User: An aspartate sits in a loop between two cysteines on my target, a DUF7455 domain-containing protein from Actinomycetes. How does my nanobody meet it?
Target: MTTLTEETTRSTFTAADRCDACGAQAYVRVDMEAGQLMFCAHHARKFSSKISEVALSVIDETEMVAR
Starting nanobody: QVQLQESGGGLVQAGGSLRLSCAKSGRTSSSPIMGWFRQAPGKEREFVAAIILVFDITNYADSVKGRFTILRDKGMNTAYLQMNSLEPEDTAVYYCAANSSGPRRAESYAFWGQGTQVTVSS

In silico complex, binder last:
Amino acid sequence: MTTLTEETTRSTFTAADRCDACGAQAYVRVDMEAGQLMFCAHHARKFSSKISEVALSVIDETEMVAR
Amino acid sequence: QVQLQESGGGLVQAGGSLRLSCAKSGRTSSSPIMGWFRQAPGKEREFVAAIILVFDITNYADSVKGRFTILRDKGMNTAYLQMNSLEPEDTAVYYCAANSSGPRRAESYAFWGQGTQVTVSS
């Protein structure tokens, strides 16, 4: 019987990933042409409109904070 | 490809002011992330300031808050570092950097200028 380990259930963010606005742990990554930004849940919400305007892609794991 | 050119370094007396410039050229998005770092002899490169123009977010090292101001050109191709109330401990080679996955970490920046010497005499 083979036991499967689901490595994909791990968060893509660690304690070393810091919000670019305040330095708290980041849960959102925004990819843009010029680079990447990371945000905590608070600042991801604060800047949500601008993020929508400029992002090429977004990884959002803020569910981990809200629950 | 992004190219960075710093200018404005030099010798200044303690208490004085100096403005550094960093011109970014090459193909870039309209969302520039630009930062300033410095390295004194025998020390590790240290974060000074960064600006994320799209969001009007600025970051400063604690050692320079209130004395240094990062500024930008309206075209998002030039960043400036206004350095006031300079101290001998600010003596270092100052580097401009661009395209980062985080404004404070040197290893996160993709492009670097050659550096400009700032020397603060007592």
């Amino acid at each position: 019987m083979t036991t499967l380990t689901e490595e994909t259930t791990r968060s893509t963010f660690t304690a070393a990933d810091r919000c670019d606005a305040c330095g708290a742990q980041a849960y959102v990554r925004v990819d843009m042409e010029a680079g990447q930004l990371m945000f905590c849940a608070h600042h991801a919400r604060k800047f949500s409109s601008k993020i929508s305007e400029v992002a090429l892609s977004v990884i959002d794991e803020t569910e981990m904070v809200a629950r | 490809q992004v190219q960075l050119q710093e200018s404005g370094g030099g010798l200044v007396q303690a208490g004085g002011s100096l403005r550094l410039s960093c011109a970014k050229s090459g193909r870039t998005s309209s969302s520039p992330i630009m930062g300033w770092f410095r390295q004194a002899p025998g020390k590790e490169r240290e974060f000074v300031a960064a600006i994320i123009l799209v969001f009007d977010i600025t970051n400063y090292a604690d050692s320079v808050k209130g004395r240094f101001t990062i500024l930008r050109d309206k075209g998002m191709n030039t960043a400036y570092l206004q350095m006031n109330s300079l101290e001998p401990e600010d003596t270092a080679v100052y580097y401009c950097a661009a395209n980062s996955s985080g404004p404070r970490r040197a290893e996160s920046y993709a492009f670097w200028g050659q550096g400009t010497q700032v020397t603060v005499s007592s």

Expert: That is D20, with each chain numbered sequentially rather than by an antibody scheme. The binder's CDR2 and CDR3 both reach it, and CDR2 also covers the target's strand residues L37 and F39 and helical F47, K50, I51 and V54. All structures and outcomes here are predictions, with no measured affinities behind them.

User: With that design as the baseline, what does S30G do? The binder's S30, in CDR1, has no steady contact.

Expert: The mutant ranks about level, so the baseline stays. Glycine grazes the target's E33, A34 and G35, while the binder's N59, S101 and P103 lose their contacts.

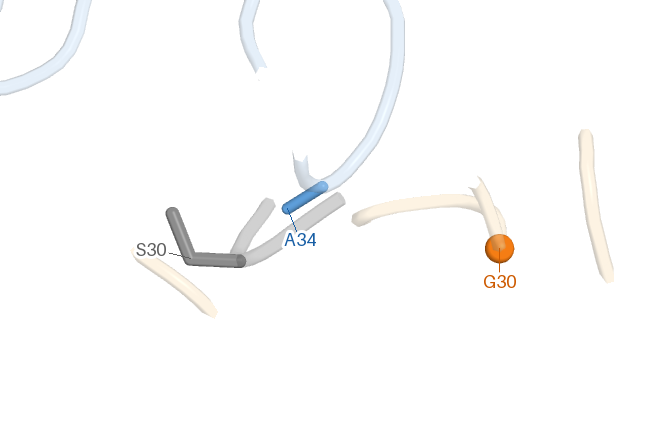
S30G near the target's A34, with the old binder laid onto the new pose (old side chain gray, new orange, target residues blue). Only one of the repeated predictions is pictured each time, with dashes for its possible hydrogen bonds; the text counts only contacts that most of the models share.

User: N59, in CDR2, hydrogen-bonds to the backbone of the target's D20. What about N59Y?

Expert: Predicted binding is weaker, and the mutant cannot be placed reliably. Tyrosine may be too long to reproduce the bond made by a short amide.

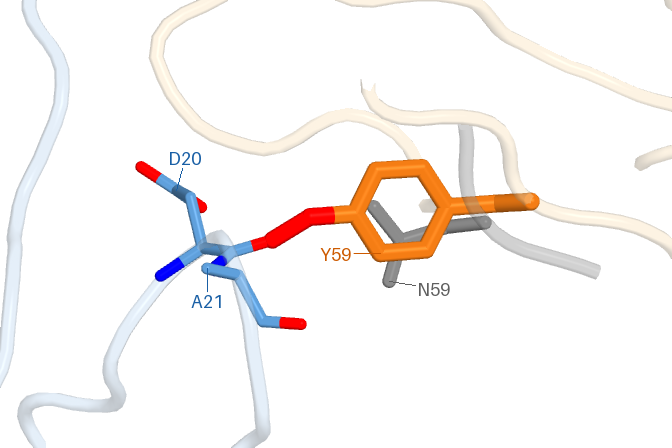
N59Y beside the target's D20 and A21.

User: And N59G, at that same bond to D20?

Expert: It also ranks lower, with an uncertain pose. Since a large and a tiny replacement both cost something, the asparagine's hydrogen bond probably matters. N59 stays.

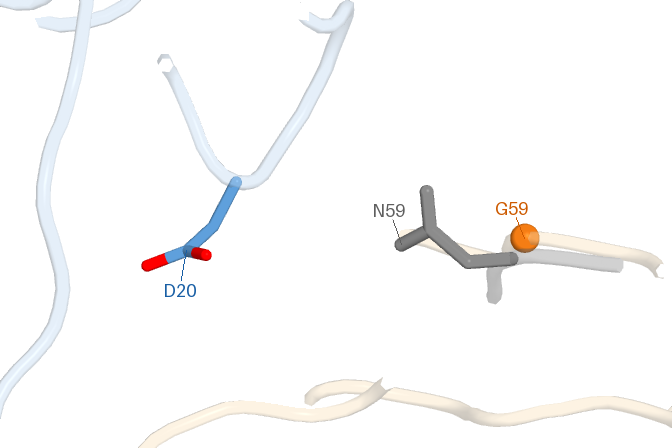
N59G beside the target's D20.

User: P103, in CDR3, rests against the target's D20. How does P103R fare?

Expert: The ranking hardly moves, and proline stays. Despite its opposite charge, arginine only brushes D20 and forms no salt bridge. The binder's P32 gains contact with the target's G35, while F55 and S101 lose some packing.

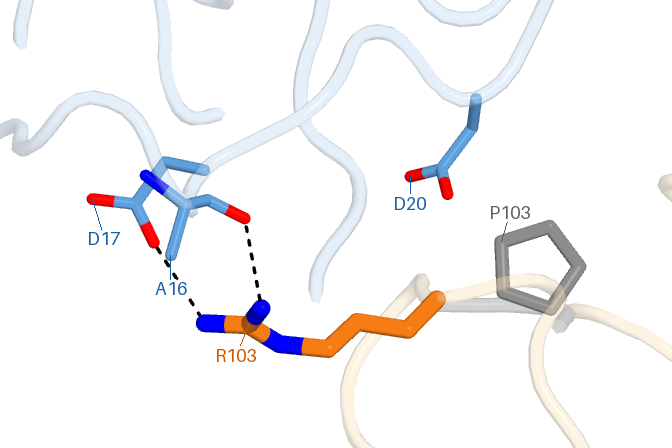
P103R with the target's A16, D17 and D20.

User: What about S31I with P32A? Both original CDR1 residues just graze the target's A34.

Expert: Predicted binding is stronger, making this the baseline. I31 has no steady partner, and A32 lightly touches the target's M32 and A34. The binder's I33 now packs against M32 and its S100 forms a backbone hydrogen bond with A34, though its V54 eases off K50. Removing proline may let the loops settle differently, but neither mutation is tested alone.

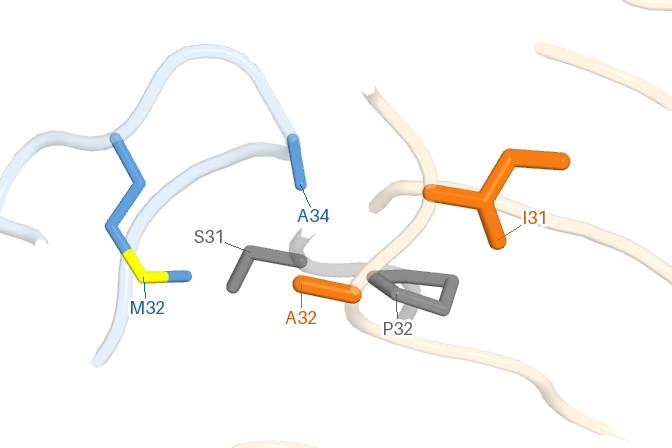
S31I and P32A near the target's M32 and A34.

User: I57, in CDR2, lies against the target's A21, F39 and F47. What happens with I57H?

Expert: Predicted binding is essentially unchanged, so isoleucine stays. Histidine keeps A21 and F47 and hydrogen-bonds to the A21 backbone, but gives up F39. The backbone bond to the target's A34 passes from S100 to I31, and the gains and losses seem to cancel.

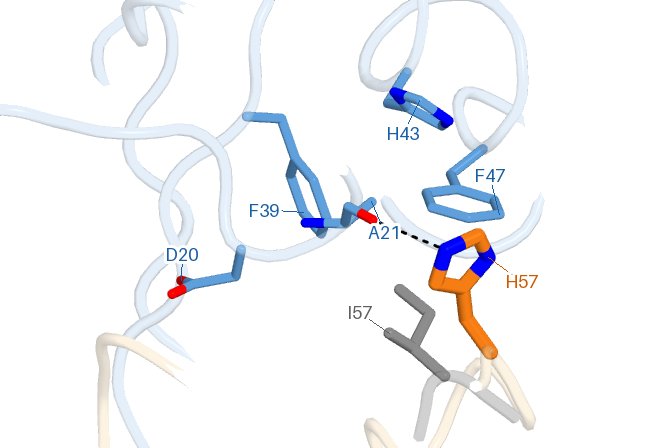
I57H among the target's D20, A21, F39, H43 and F47.

User: The binder's I31 has no steady contact. What does I31V do?

Expert: This mutant ranks higher and becomes the baseline. Valine has no steady partner either, so the contacts don't explain the gain.

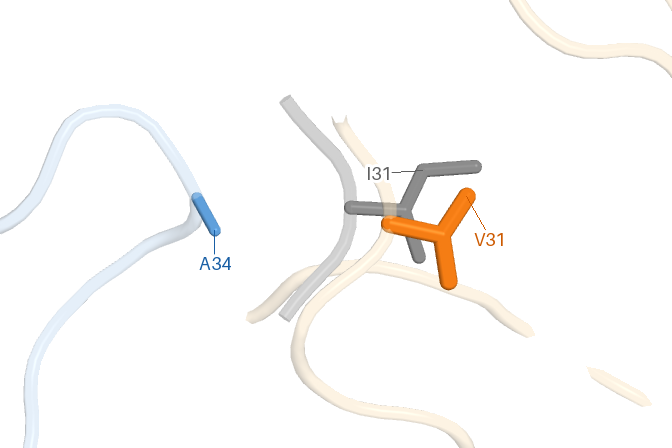
I31V near the target's A34.

User: How about V54D with I57Y? The binder's V54 grazes the target's K50, and I57 covers A21, F39 and F47.

Expert: The pair ranks lower and is dropped. D54 skims the target's M32, K50 and V54. Y57 packs against A21, H43 and F47 and hydrogen-bonds to H43, but the pose shifts and S100 loses its backbone bonds to the target's A34 and Q36. The new bond may not repay that displacement.

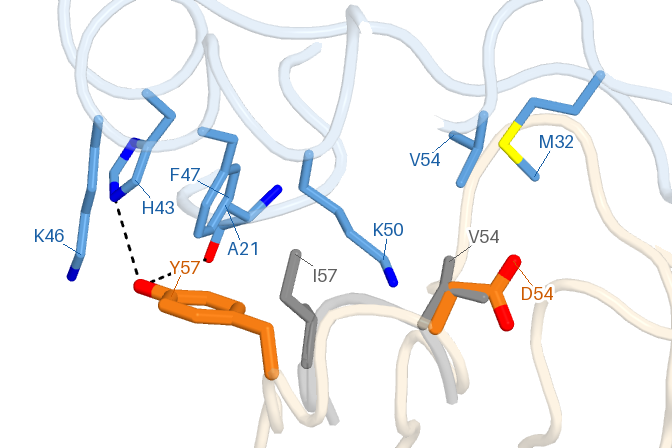
V54D and I57Y with the target's A21, M32, H43, F47, K50 and V54.

User: F55, in CDR2, touches the target's L37, F39, F47, K50, I51 and V54. What of F55L?

Expert: Predicted binding is far weaker, and no dependable pose emerges. Leucine is hydrophobic too, but probably lacks the broad, flat surface needed to fill this space between strand and helix. F55 stays.

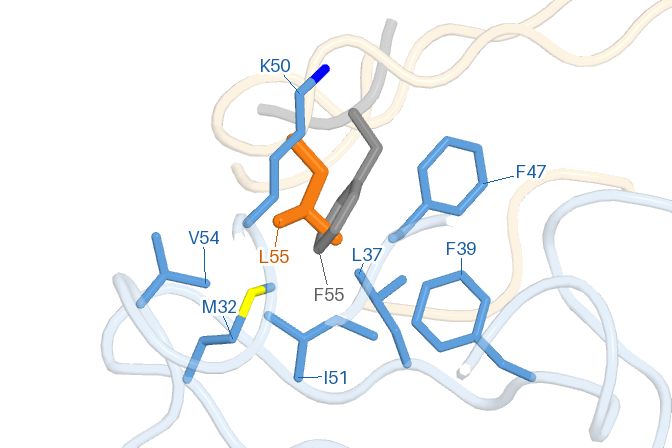
F55L amid the target's M32, L37, F39, F47, K50, I51 and V54.

User: And N59A with N99R? N59 bonds to the target's D20 backbone, while N99, in CDR3, packs against A34.

Expert: The mutant ranks lower, so neither is kept. R99 forms a salt bridge with D20, but A59 merely brushes the target's A21, S100 loses its A34 bond, and P103 leaves D20. Losing the asparagine at 59 fits the earlier declines, though the two effects can't be separated.

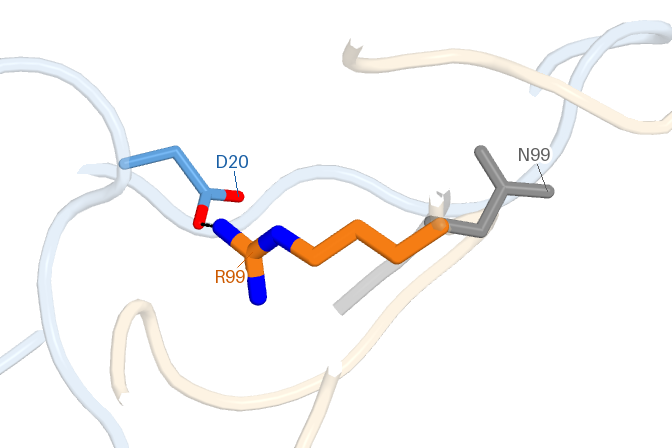
N99R and the target's D20, with the old binder laid onto the new pose.

User: I52, in CDR2, packs against the target's L37, and G102, in CDR3, grazes Q36. What do I52L and G102L do together?

Expert: They rank far lower, with no trustworthy pose, and are dropped. Altered branching at 52 might spoil the fit, or leucine at 102 might crowd a loop that needs glycine's flexibility.

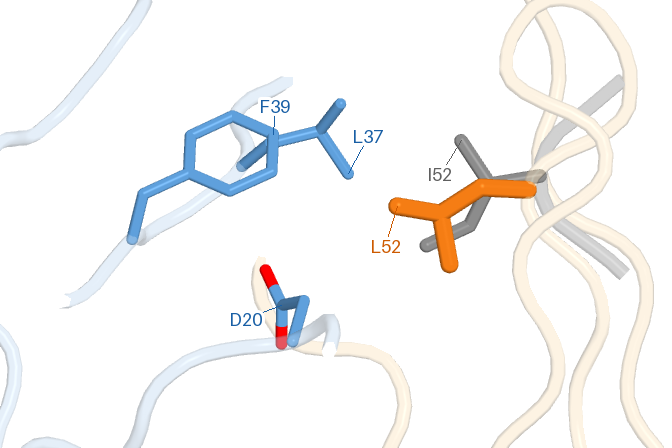
I52L with the target's D20, L37 and F39.

User: What about N99S, at the asparagine resting on the target's A34?

Expert: Predicted binding is much stronger, and this becomes the baseline. S99 has no steady contact, but the binder's R104 now hydrogen-bonds to the backbone of the target's C19 and D20, and A32 packs against A34. The contact of I33 with L37 and the bond from S100 to A34 are lost. The smaller side chain probably lets CDR3 rearrange and bring R104 into reach.

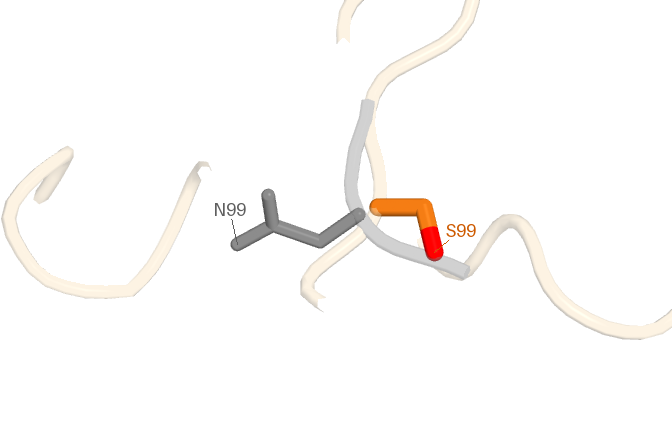
N99S, with the old binder laid onto the new pose and no target residue close enough to draw.

User: What does R104G do, given those bonds to the target's C19 and D20?

Expert: It ranks far lower, so arginine stays. Glycine makes no steady contact, and S101 also slips off the target's Q36. This suggests that arginine's long reach and hydrogen-bond donors, well suited to backbone carbonyls, anchor CDR3.

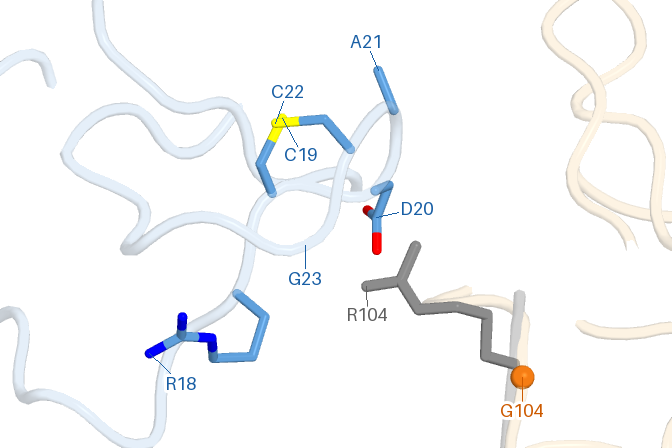
R104G facing the target's loop from R18 to G23.

User: And I52M with I57V? I52 now touches the target's D20 and L37, and I57 still covers A21, F39 and F47.

Expert: Predicted binding is much weaker, and both isoleucines stay. M52 keeps those contacts and adds F39, which V57 no longer reaches. R104 loses its bonds to the target's loop, which may be the main cost, though either mutation could be responsible.

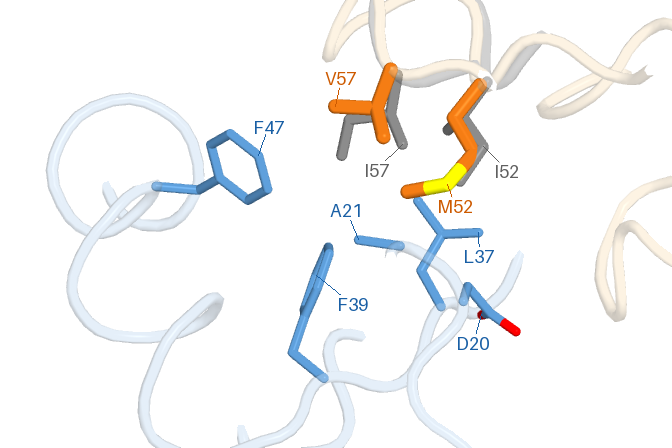
I52M and I57V with the target's D20, A21, L37, F39 and F47.

User: S101, in CDR3, packs against the target's Q36. How does S101L compare?

Expert: It ranks lower and is set aside. Leucine, although larger, scarcely reaches Q36, and the R104 bonds disappear. Extra bulk here may disturb the shape of CDR3.

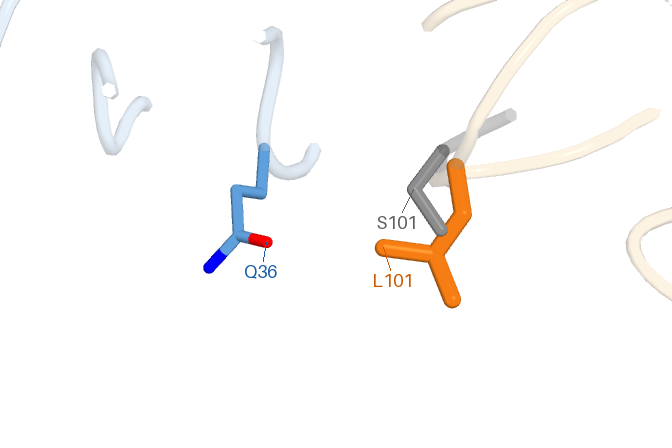
S101L beside the target's Q36.

User: What about V54D alone? The binder's valine now packs against the target's K50.

Expert: There is no clear change in rank, so valine stays. Aspartate skims the target's M32, K50 and V54 without forming a salt bridge. That points to I57Y as the cause of the earlier pair's decline, although the baseline has since changed.

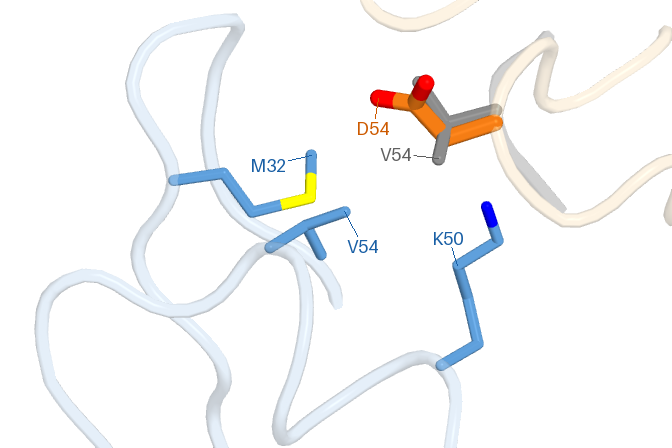
V54D near the target's M32, K50 and V54.

User: And V31I with S100Y? V31 grazes the target's A34, and S100 shares a backbone hydrogen bond with Q36.

Expert: The pair ranks far lower and is dropped. I31 gains a backbone bond with A34, while Y100 keeps the Q36 bond and packs along the target's A34, G35 and Q36. Yet R104 loses its bonds, which the added contacts apparently cannot replace. Neither mutation is isolated on this baseline.

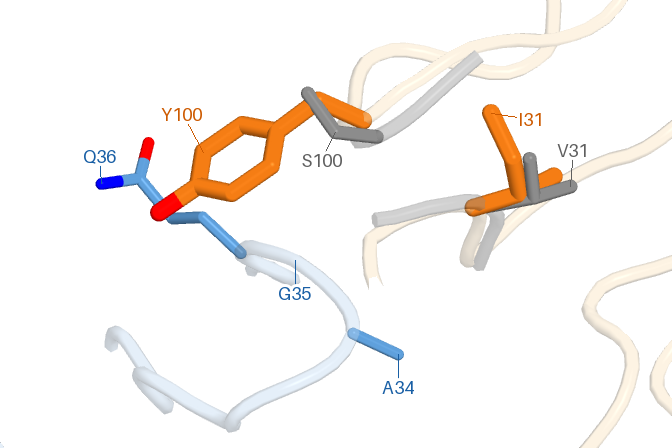
V31I and S100Y along the target's A34, G35 and Q36.

User: Which design comes out best overall?

Expert: The one carrying S31V, P32A and N99S. It ranks far higher than the start, with a confidently predicted interface.
Final nanobody: QVQLQESGGGLVQAGGSLRLSCAKSGRTSSVAIMGWFRQAPGKEREFVAAIILVFDITNYADSVKGRFTILRDKGMNTAYLQMNSLEPEDTAVYYCAASSSGPRRAESYAFWGQGTQVTVSS

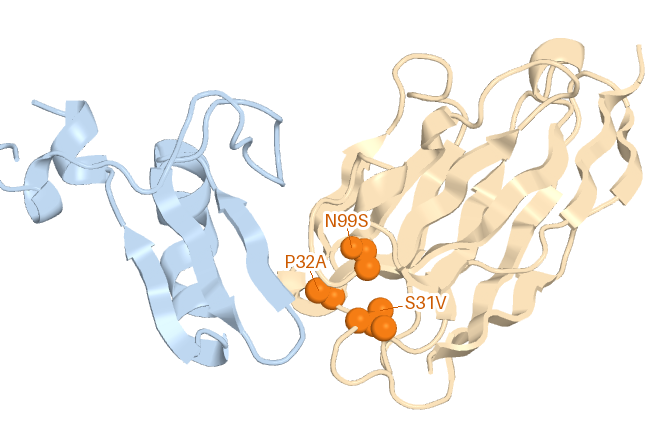
The whole final complex, with the target pale blue, the binder pale orange and the side chains that differ from the start as orange spheres.

User: So what does this target want from a binder?

Expert: The predictions favor covering its hydrophobic patch while hydrogen-bonding to its loop backbone. On the binder, that means an aromatic F55 between the target's strand and helix, supported by isoleucines at 52 and 57, with N59 and R104 bonding to the backbone around the target's D20. Small residues at 99, 100 and 101 appear to keep R104 in reach, with S100 and S101 lying along the target's Q36. In CDR1, the favored pair is V31 and A32.

Binder positions 30, 54 and 103 tolerate the substitutions tried, as 57 does histidine, but adding charge at 54 or 103 brings no predicted gain. The predictions argue against leucine at 55, replacing N59 or R104, and adding bulk at 100 or 101, especially when new contacts come at the expense of R104's bonds to the target's C19 and D20.